Fitting a nanobody to a flavodoxin family protein

Oily side chains gain from being hidden from water, while charged ones pay for burial unless they find a partner. This site presents both kinds, with hydrophobic strand residues lying beside helices rich in glutamate and lysine. The target is a flavodoxin family protein from an uncultured Eubacterium species, and the binder is a nanobody. All structures and changes in binding described here are computer predictions, with no measurement behind them.

Target sequence: MLTCAIVYATPHTNARRLAETMYAVLGPQQCIYMGMMDDQCLLADVIFWGGNTDTVTPEIEEFLEKIKDKIVIPFGDMCKGGAKDLYAIGDYASRVMENIDKKLREMELEKERNRVEKNEQ

Starting nanobody: QVQLQESGGGLVQAGGSLRLSCAASGSISSILFITWYRQAPGKQREWVATMTNVDLENYASSVEGRFTLSRDNAKNTVYLQMNSLKPEDTAVYYCNLLGTKGSYWGQGTQVTVSS

Co-folded model of the target and the binder:
Amino acid sequence: MLTCAIVYATPHTNARRLAETMYAVLGPQQCIYMGMMDDQCLLADVIFWGGNTDTVTPEIEEFLEKIKDKIVIPFGDMCKGGAKDLYAIGDYASRVMENIDKKLREMELEKERNRVEKNEQ
Amino acid sequence: QVQLQESGGGLVQAGGSLRLSCAASGSISSILFITWYRQAPGKQREWVATMTNVDLENYASSVEGRFTLSRDNAKNTVYLQMNSLKPEDTAVYYCNLLGTKGSYWGQGTQVTVSS
């Protein structure tokens, strides 16, 4: 099962509320970490990044360098305010995880097809 | 420092197509994702689509099936192909690049879909 971490840069942003909603929808088996920037997120397959797109502090830069080769998905600017936005973020999280899982399977099937074709020469 | 230049906007009739480009130049750090947003007058900025650093695409439900992301790494450019356009797609479209050293925005490109 494809796993994720939901990460926010500060505890005082709307991103924390969105993260809690995403976590409730995905559940603890799929979402293995939710919280502030922490190395625990490196265990997940997918990282939802809730940092503000306007700000990259030195602490954020250091963290982003650690996750740069992971699958990173933004969520902080997606929905701003309102209960409608909280429902939408849960649906977003589920759809993103399903889409990534599908695409990773397609990529793996294509790699296997190409390996077989190469070996037939 | 990174500069982003959007292009490809314009006026199109409903059902038509446009291709937006987001070209990056300058000192490009490790890119995490490039995201398209849009903003219609009087509305909040809305997420449209994200291309991840491993070439996986994700779309808002309102555009899935109609919009397609692609990338040309040689040109540091991400494209948004917009098909089956609707009047509700009318907005200024912005690209954002998040790299490890900073977050960068383009100036926006206007898309107008007439009925």
């Amino acid at each position: 099962m494809l796993t994720c971490a939901i990460v926010y840069a500060t505890p005082h942003t709307n991103a924390r509320r969105l993260a809690e909603t995403m976590y409730a929808v995905l559940g603890p088996q799929q979402c293995i970490y939710m919280g502030m920037m922490d190395d625990q997120c490196l265990l997940a397959d997918v990282i939802f990044w809730g940092g503000n797109t306007d700000t990259v502090t030195p602490e954020i830069e250091e963290f982003l360098e650690k996750i740069k080769d992971k699958i990173v998905i933004p969520f902080g600017d997606m929905c701003k305010g309102g209960a409608k936005d909280l429902y939408a973020i849960g649906d977003y999280a589920s759809r993103v995880m399903e889409n990534i899982d599908k695409k990773l399977r397609e990529m793996e099937l294509e790699k296997e097809r190409n390996r077989v074709e190469k070996n037939e020469q | 420092q990174v500069q982003l230049q959007e292009s490809g906007g314009g006026l199109v009739q409903a059902g038509g197509s446009l291709r937006l480009s987001c070209a990056a130049s300058g000192s490009i750090s490790s890119i995490l994702f490039i995201t398209w947003y849009r903003q219609a007058p009087g509305k909040q900025r809305e997420w449209v689509a994200t291309m991840t650093n491993v070439d996986l695409e994700n779309y808002a439900s309102s555009v899935e099936g109609r919009f397609t992301l692609s990338r040309d790494n040689a040109k540091n450019t991400v494209y948004l192909q917009m098909n089956s356009l609707k009047p509700e797609d009318t907005a200024v479209y912005y690209c954002n690049l998040l790299g490890t050293k900073g977050s960068y925005w383009g100036q926006g490109t206007q898309v107008t879909v007439s009925s």

Residues are numbered sequentially along each chain, not by an antibody convention. The nanobody uses its three variable loops, CDR1, CDR2 and CDR3, along with some framework residues. Each candidate is compared with the working design, the best so far, which at first is the starting nanobody.

1. What does arginine in place of Thr100, in CDR3, do? Predicted binding is much weaker, and the replacement is dropped. Threonine rests against the target's Leu64, Glu65 and Lys68 and hydrogen bonds to Glu65. Arginine forms a salt bridge with that glutamate, but loses Leu64 and brings its positive charge close to Lys68. A small neutral side chain probably sits more easily between these opposite charges.

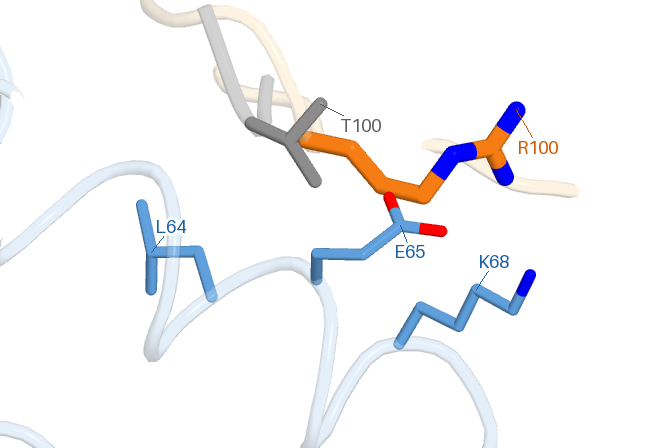
Arginine in place of Thr100 beside the target's Leu64, Glu65 and Lys68, with the old side chain gray, the new one orange and target residues blue. Each close-up shows one of several predicted models, with close polar atoms joined by dashes; the discussion ignores those that don't recur across predictions.

2. How does phenylalanine in place of Tyr59, in CDR2, fare? It ranks about the same and is not kept. Either ring only grazes the target's Arg95, so the hydroxyl that distinguishes them appears to have no job at the interface.

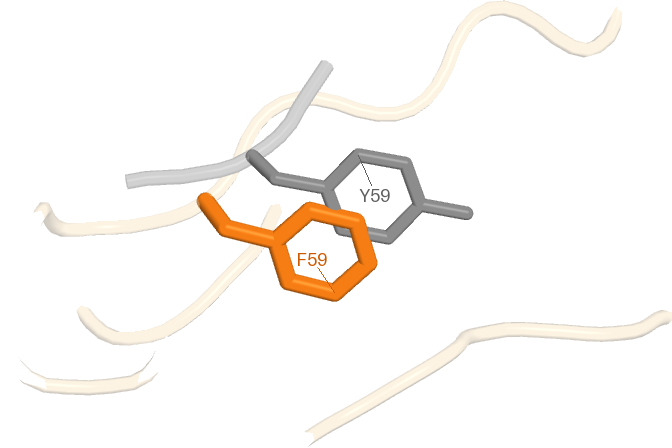
Phenylalanine in place of Tyr59, with no target residue near enough to be drawn.

3. What comes of valine in place of Thr50, also in CDR2? The replacement is predicted to be harmless but no help, so threonine stays. The two side chains are nearly the same shape and both lean on the target's Pro74. This contact seems indifferent to whether one branch ends in a hydroxyl or a methyl.

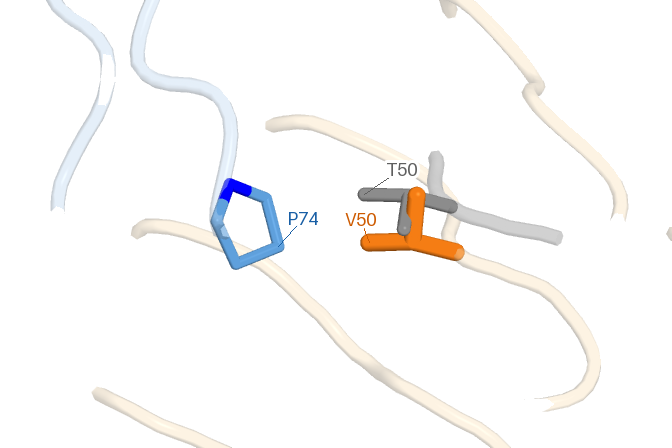
Valine in place of Thr50, next to the target's Pro74.

4. What happens with lysine in place of Leu98, in CDR3? Predicted binding is essentially unchanged, and the working design stands. Lysine exchanges leucine's hydrophobic contact with the target's Leu64 for a salt bridge to its Asp77. Elsewhere, the binder's Asn58 and Ser103 lose their hydrogen bonds to the target's Asn99 and Thr53 backbone, respectively. The new ion pair may simply offset these losses.

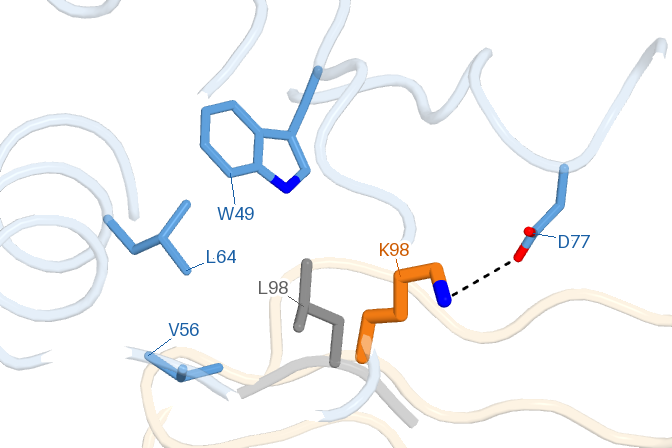
Lysine in place of Leu98, among the target's Trp49, Val56, Leu64 and Asp77.

5. How does CDR2 respond to leucine in place of Asn53 together with proline in place of Leu56? This candidate ranks far worse and is set aside. Asparagine hydrogen bonds to the backbone of the target's Lys68, which leucine's side chain cannot do, and leucine finds no lasting contact instead. At position 56, proline touches the target's Ile100 but gives up its Ile71 and Lys103. Proline also restricts the backbone and could distort the loop. Either replacement, or both, may be responsible.

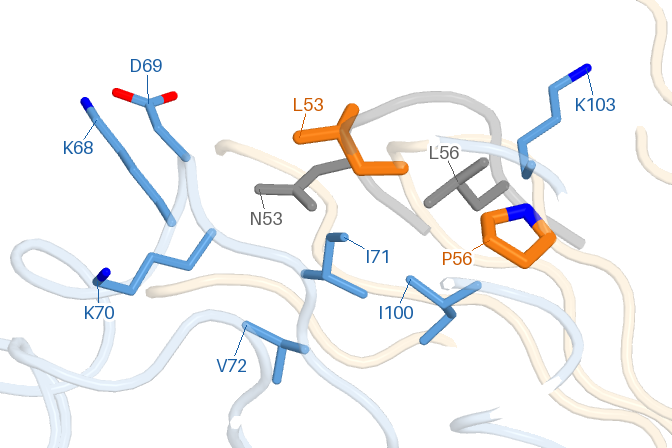
Leucine in place of Asn53 and proline in place of Leu56, near the target's Lys68 to Val72, Ile100 and Lys103.

6. What is the effect of aspartate in place of Ser103, in CDR3? It is predicted to be harmful, so serine remains. Serine lies against the target's Thr53 and hydrogen bonds to its backbone. Aspartate abandons that bond and pairs with the target's Lys80, but also approaches the negatively charged Asp54. The nanobody repositions, and its framework Trp47 leaves the target's Met78 and Tyr92 for Gly81. Repulsion and repacking plausibly outweigh the salt bridge.

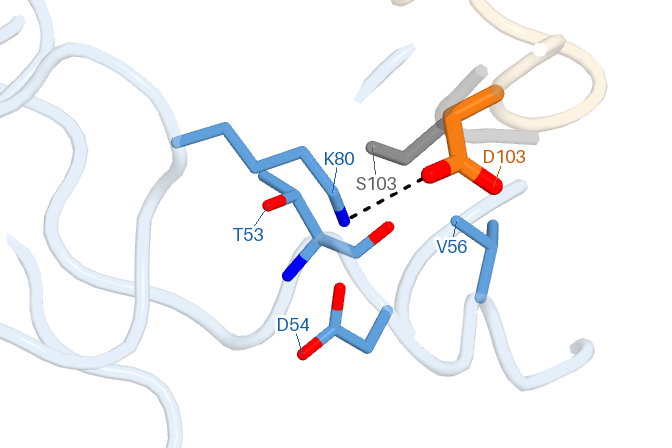
Aspartate in place of Ser103, with the target's Thr53, Asp54, Val56 and Lys80.

7. What follows from phenylalanine in place of both Leu56, in CDR2, and Leu98, in CDR3? Predicted binding is stronger, and this candidate becomes the working design. The ring at 56 meets the target's Ile73 and Val96, where leucine met Ile71 and Lys103. The ring at 98 keeps the target's Leu64 and adds its Trp49, Thr53 and Val56. The nanobody settles differently, with its Leu32 losing the target's Leu64 and Lys68. Broad aromatic rings probably cover this largely hydrophobic surface more fully than leucines do, though neither replacement can be credited alone.

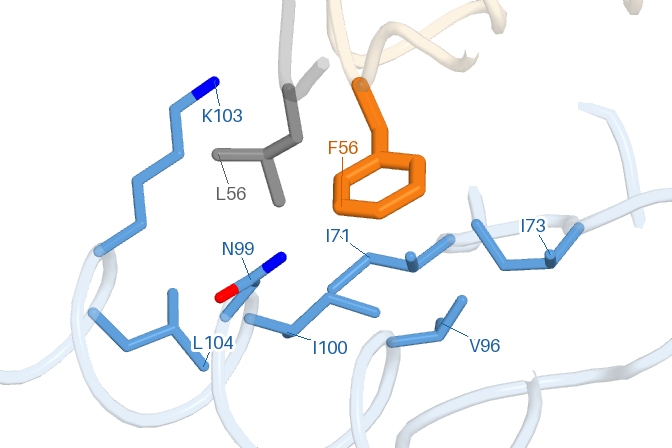
Phenylalanine in place of Leu56, with target residues including Ile71, Ile73, Val96 and Lys103.

8. Where does leucine in place of Asn58, in CDR2, lead? It ranks better and joins the two phenylalanines in the working design. Asparagine hydrogen bonds to the target's Asn99 in the starting complex, but by now only brushes its Tyr92. Leucine instead fits against the target's Pro74, so an underused polar group seems to give way to useful hydrophobic contact. The binder's Leu32 also regains the target's Leu64. Its Phe33 and Tyr37 leave the target's Cys79 and Lys80 for Met78, with Tyr37 hydrogen bonding to that residue's backbone.

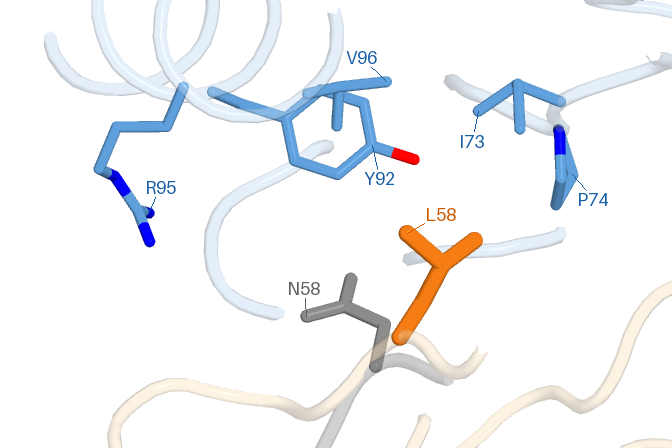
Leucine in place of Asn58, among the target's Ile73, Pro74, Tyr92, Arg95 and Val96.

9. What about isoleucine in place of the new Leu58, combined with phenylalanine in place of Thr100? The pair ranks worse, and neither is adopted. Isoleucine, which branches closer to the backbone, contacts the target's Ile73 and Tyr92 instead of Pro74. Phenylalanine keeps threonine's neighbors on the target, Leu64, Glu65 and Lys68, but cannot hydrogen bond to Glu65. Losing that bond may matter, as may the altered fit at 58, and this candidate cannot separate them.

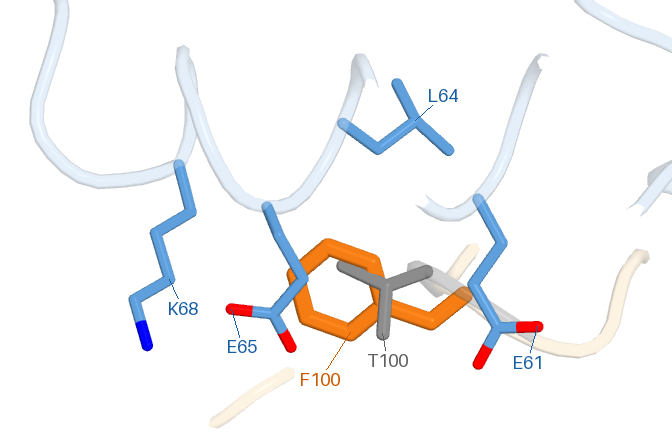
Phenylalanine in place of Thr100, beside the target's Glu61, Leu64, Glu65 and Lys68.

10. Does arginine in place of Ser29, in CDR1, make a difference? Predicted binding holds about level, and serine is retained. Neither residue keeps up any contact with the target, which probably explains why so long and charged a side chain is tolerated.

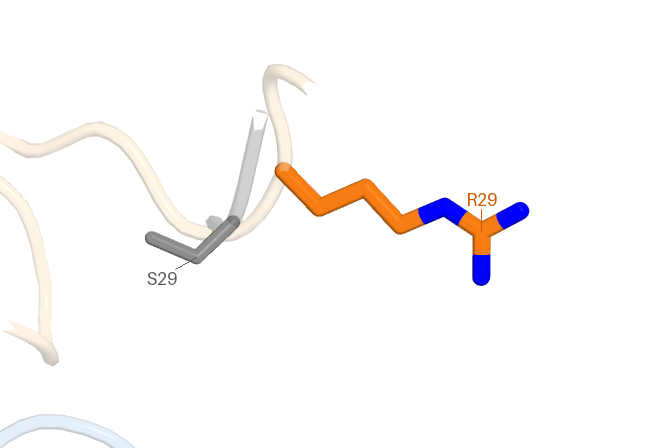
Arginine in place of Ser29, with no target residue close enough to appear.

11. How does the design take alanine in place of Leu32, in CDR1? Predicted binding is far weaker, so leucine stays. Leucine spans the target's Leu64 and Val72, whereas alanine's lone methyl holds neither. The nanobody moves, and its neighboring Phe33 comes away from the target's Trp49 and Ile73. This suggests that Leu32 both fills hydrophobic space and helps seat the ring beside it.

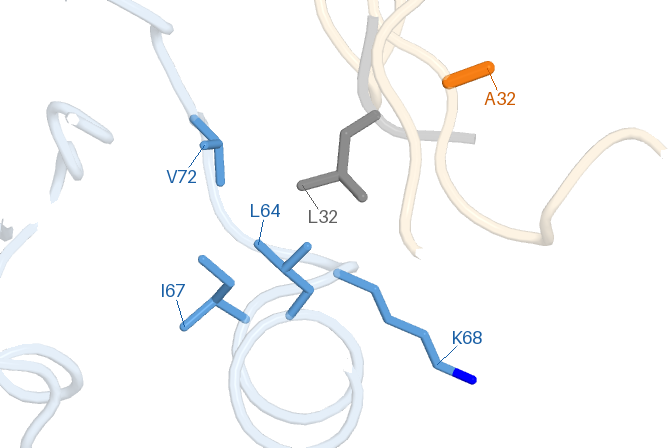
Alanine in place of Leu32, facing the target's Leu64, Ile67, Lys68 and Val72.

12. What does glutamate in place of Ser30, in CDR1, bring? The ranking scarcely moves, and the replacement is not taken up. Serine touches the target's Lys68 and hydrogen bonds to it. Glutamate might be expected to pair with that lysine, yet forms no persistent contact. The serine's bond appears dispensable, perhaps because water can satisfy both partners.

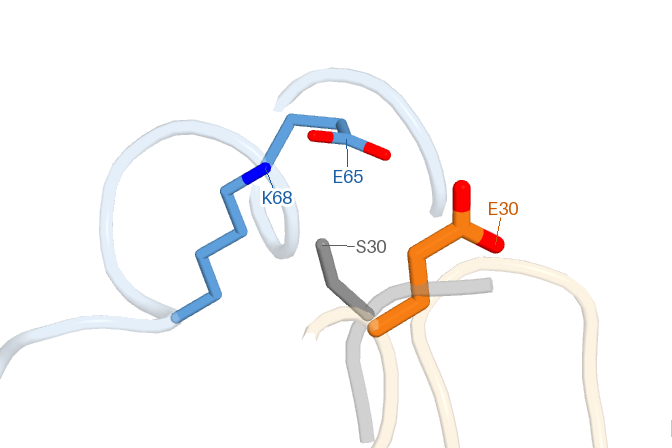
Glutamate in place of Ser30, near the target's Glu65 and Lys68.

13. What results from valine in place of Leu32? This replacement is predicted to be harmful and is dropped. Valine still reaches the target's Val72 but no longer its Leu64. The binder changes position, with Phe33 losing the target's Ile73 and Met78, and Tyr37 its bond to the Met78 backbone. The penalty is smaller than with alanine, and the order of leucine, valine and alanine suggests that hydrophobic reach counts here.

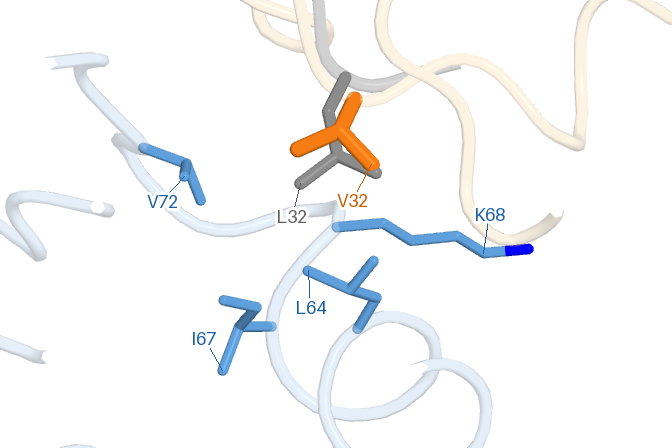
Valine in place of Leu32, shown with the target's Leu64, Ile67, Lys68 and Val72.

14. How does CDR3 do with histidine in place of Phe98 and arginine in place of Gly99? Predicted binding is weaker, and the working design is unchanged. Of phenylalanine's partners on the target, Thr53, Val56, Leu64 and Met78, the smaller and more polar histidine keeps only Thr53. Arginine, like glycine, merely skims the target's Leu64, and the binder sits differently overall. Lost hydrophobic cover is a plausible cause, but removing a flexible glycine could also disturb the loop.

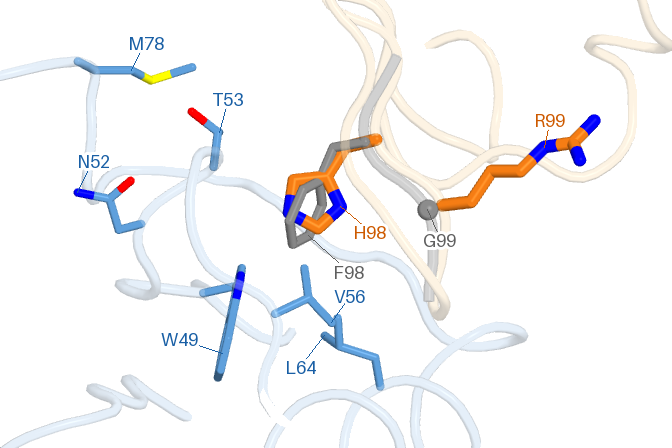
Histidine in place of Phe98 and arginine in place of Gly99, with target residues including Thr53, Val56, Leu64 and Met78.

15. Does arginine in place of Lys101, in CDR3, change anything? It ranks on a par with the working design, which keeps its lysine. Both form a salt bridge with the target's Glu61, so either positive group seems to serve.

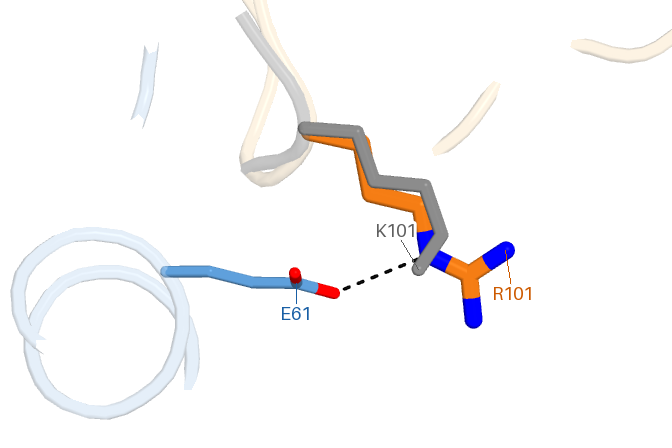
Arginine in place of Lys101, beside the target's Glu61.

16. What happens with aspartate in place of Thr100 and serine in place of Gly102, both in CDR3? The candidate ranks much worse and is discarded. Aspartate keeps the target's Leu64 but loses Lys68, and sets a negative charge beside Glu65 where threonine offered a hydrogen bond. Serine, like glycine, has only glancing contact with the target's Val56. Repulsion is a likely contributor, though a change in loop shape at 102 cannot be excluded.

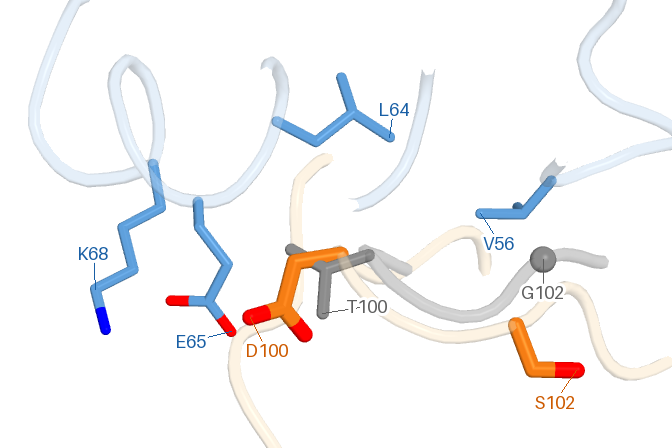
Aspartate in place of Thr100 and serine in place of Gly102, with the target's Val56, Leu64, Glu65 and Lys68.

17. How does glutamate in place of Asp55, in CDR2, compare? It is predicted to be neutral, and aspartate stays. This position hydrogen bonds to the target's Lys103 through its own backbone, so the bond survives lengthening the side chain.

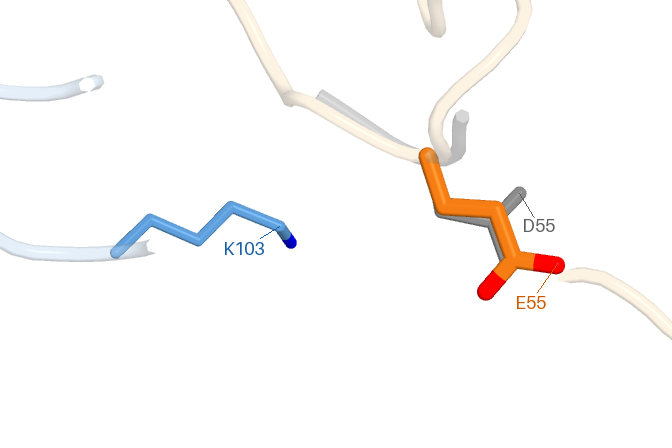
Glutamate in place of Asp55, next to the target's Lys103.

18. What comes of proline in place of Gly102 along with isoleucine in place of Ser103, in CDR3? Predicted binding is much weaker, and neither is kept. Proline hardly engages the target's Val56, much like glycine, but allows far fewer backbone shapes. Isoleucine rests on the target's Thr53 without serine's bond to its backbone. The nanobody is displaced, and its Phe33 and Tyr37 both let go of the target's Met78. A stiffer loop, extra bulk at 103 or both could be the cause.

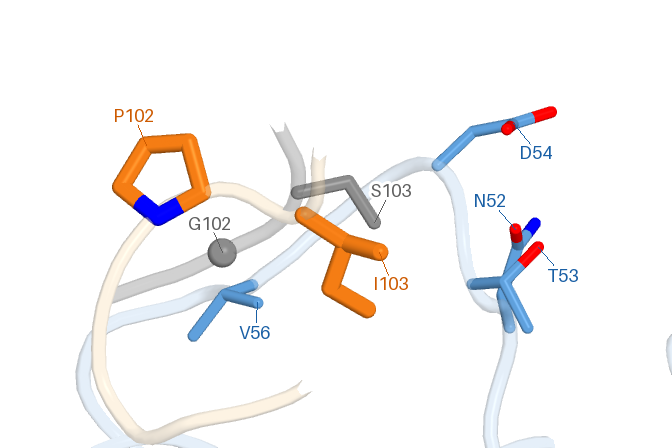
Proline in place of Gly102 and isoleucine in place of Ser103, near the target's Asn52, Thr53, Asp54 and Val56.

The best design overall is candidate 8, with phenylalanine in place of Leu56 and Leu98 and leucine in place of Asn58. It ranks better than the starting nanobody, and its interface is predicted with moderate confidence.

Final nanobody: QVQLQESGGGLVQAGGSLRLSCAASGSISSILFITWYRQAPGKQREWVATMTNVDFELYASSVEGRFTLSRDNAKNTVYLQMNSLKPEDTAVYYCNLFGTKGSYWGQGTQVTVSS

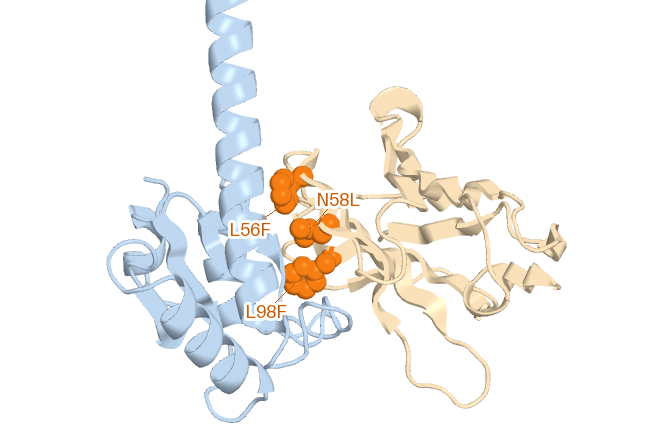
The whole final complex, with the target pale blue, the binder pale orange and side chains that differ from the start as orange spheres.

What does this target want from a binder? The predictions favor a hydrophobic center made of sizeable side chains. The binder's Leu32 bridges the target's Leu64 and Val72, and Leu58 covers its Pro74. Phenylalanines at 56 and 98, supported as a pair, lie over the target's Ile73 and Val96 and over its Val56, Leu64 and Met78, respectively. The binder's Phe33 and Trp47 also make broad contact, although no candidate replaces them.

Around that center, the predictions favor small neutral hydrogen bonders: threonine at 100 facing the target's Glu65, serine at 103 by its Thr53 and, less certainly, asparagine at 53 by its Lys68 backbone. Lysine or arginine at 101 suits the target's Glu61, while positions 29, 30, 50, 55 and 59 each tolerate the one replacement tried.

The predictions argue against shortening Leu32, and against charges at 100 or 103, where a salt bridge can come with a nearby repulsion. Proline at 56 or 102 and histidine at 98 also call for caution, though each appears only alongside another replacement.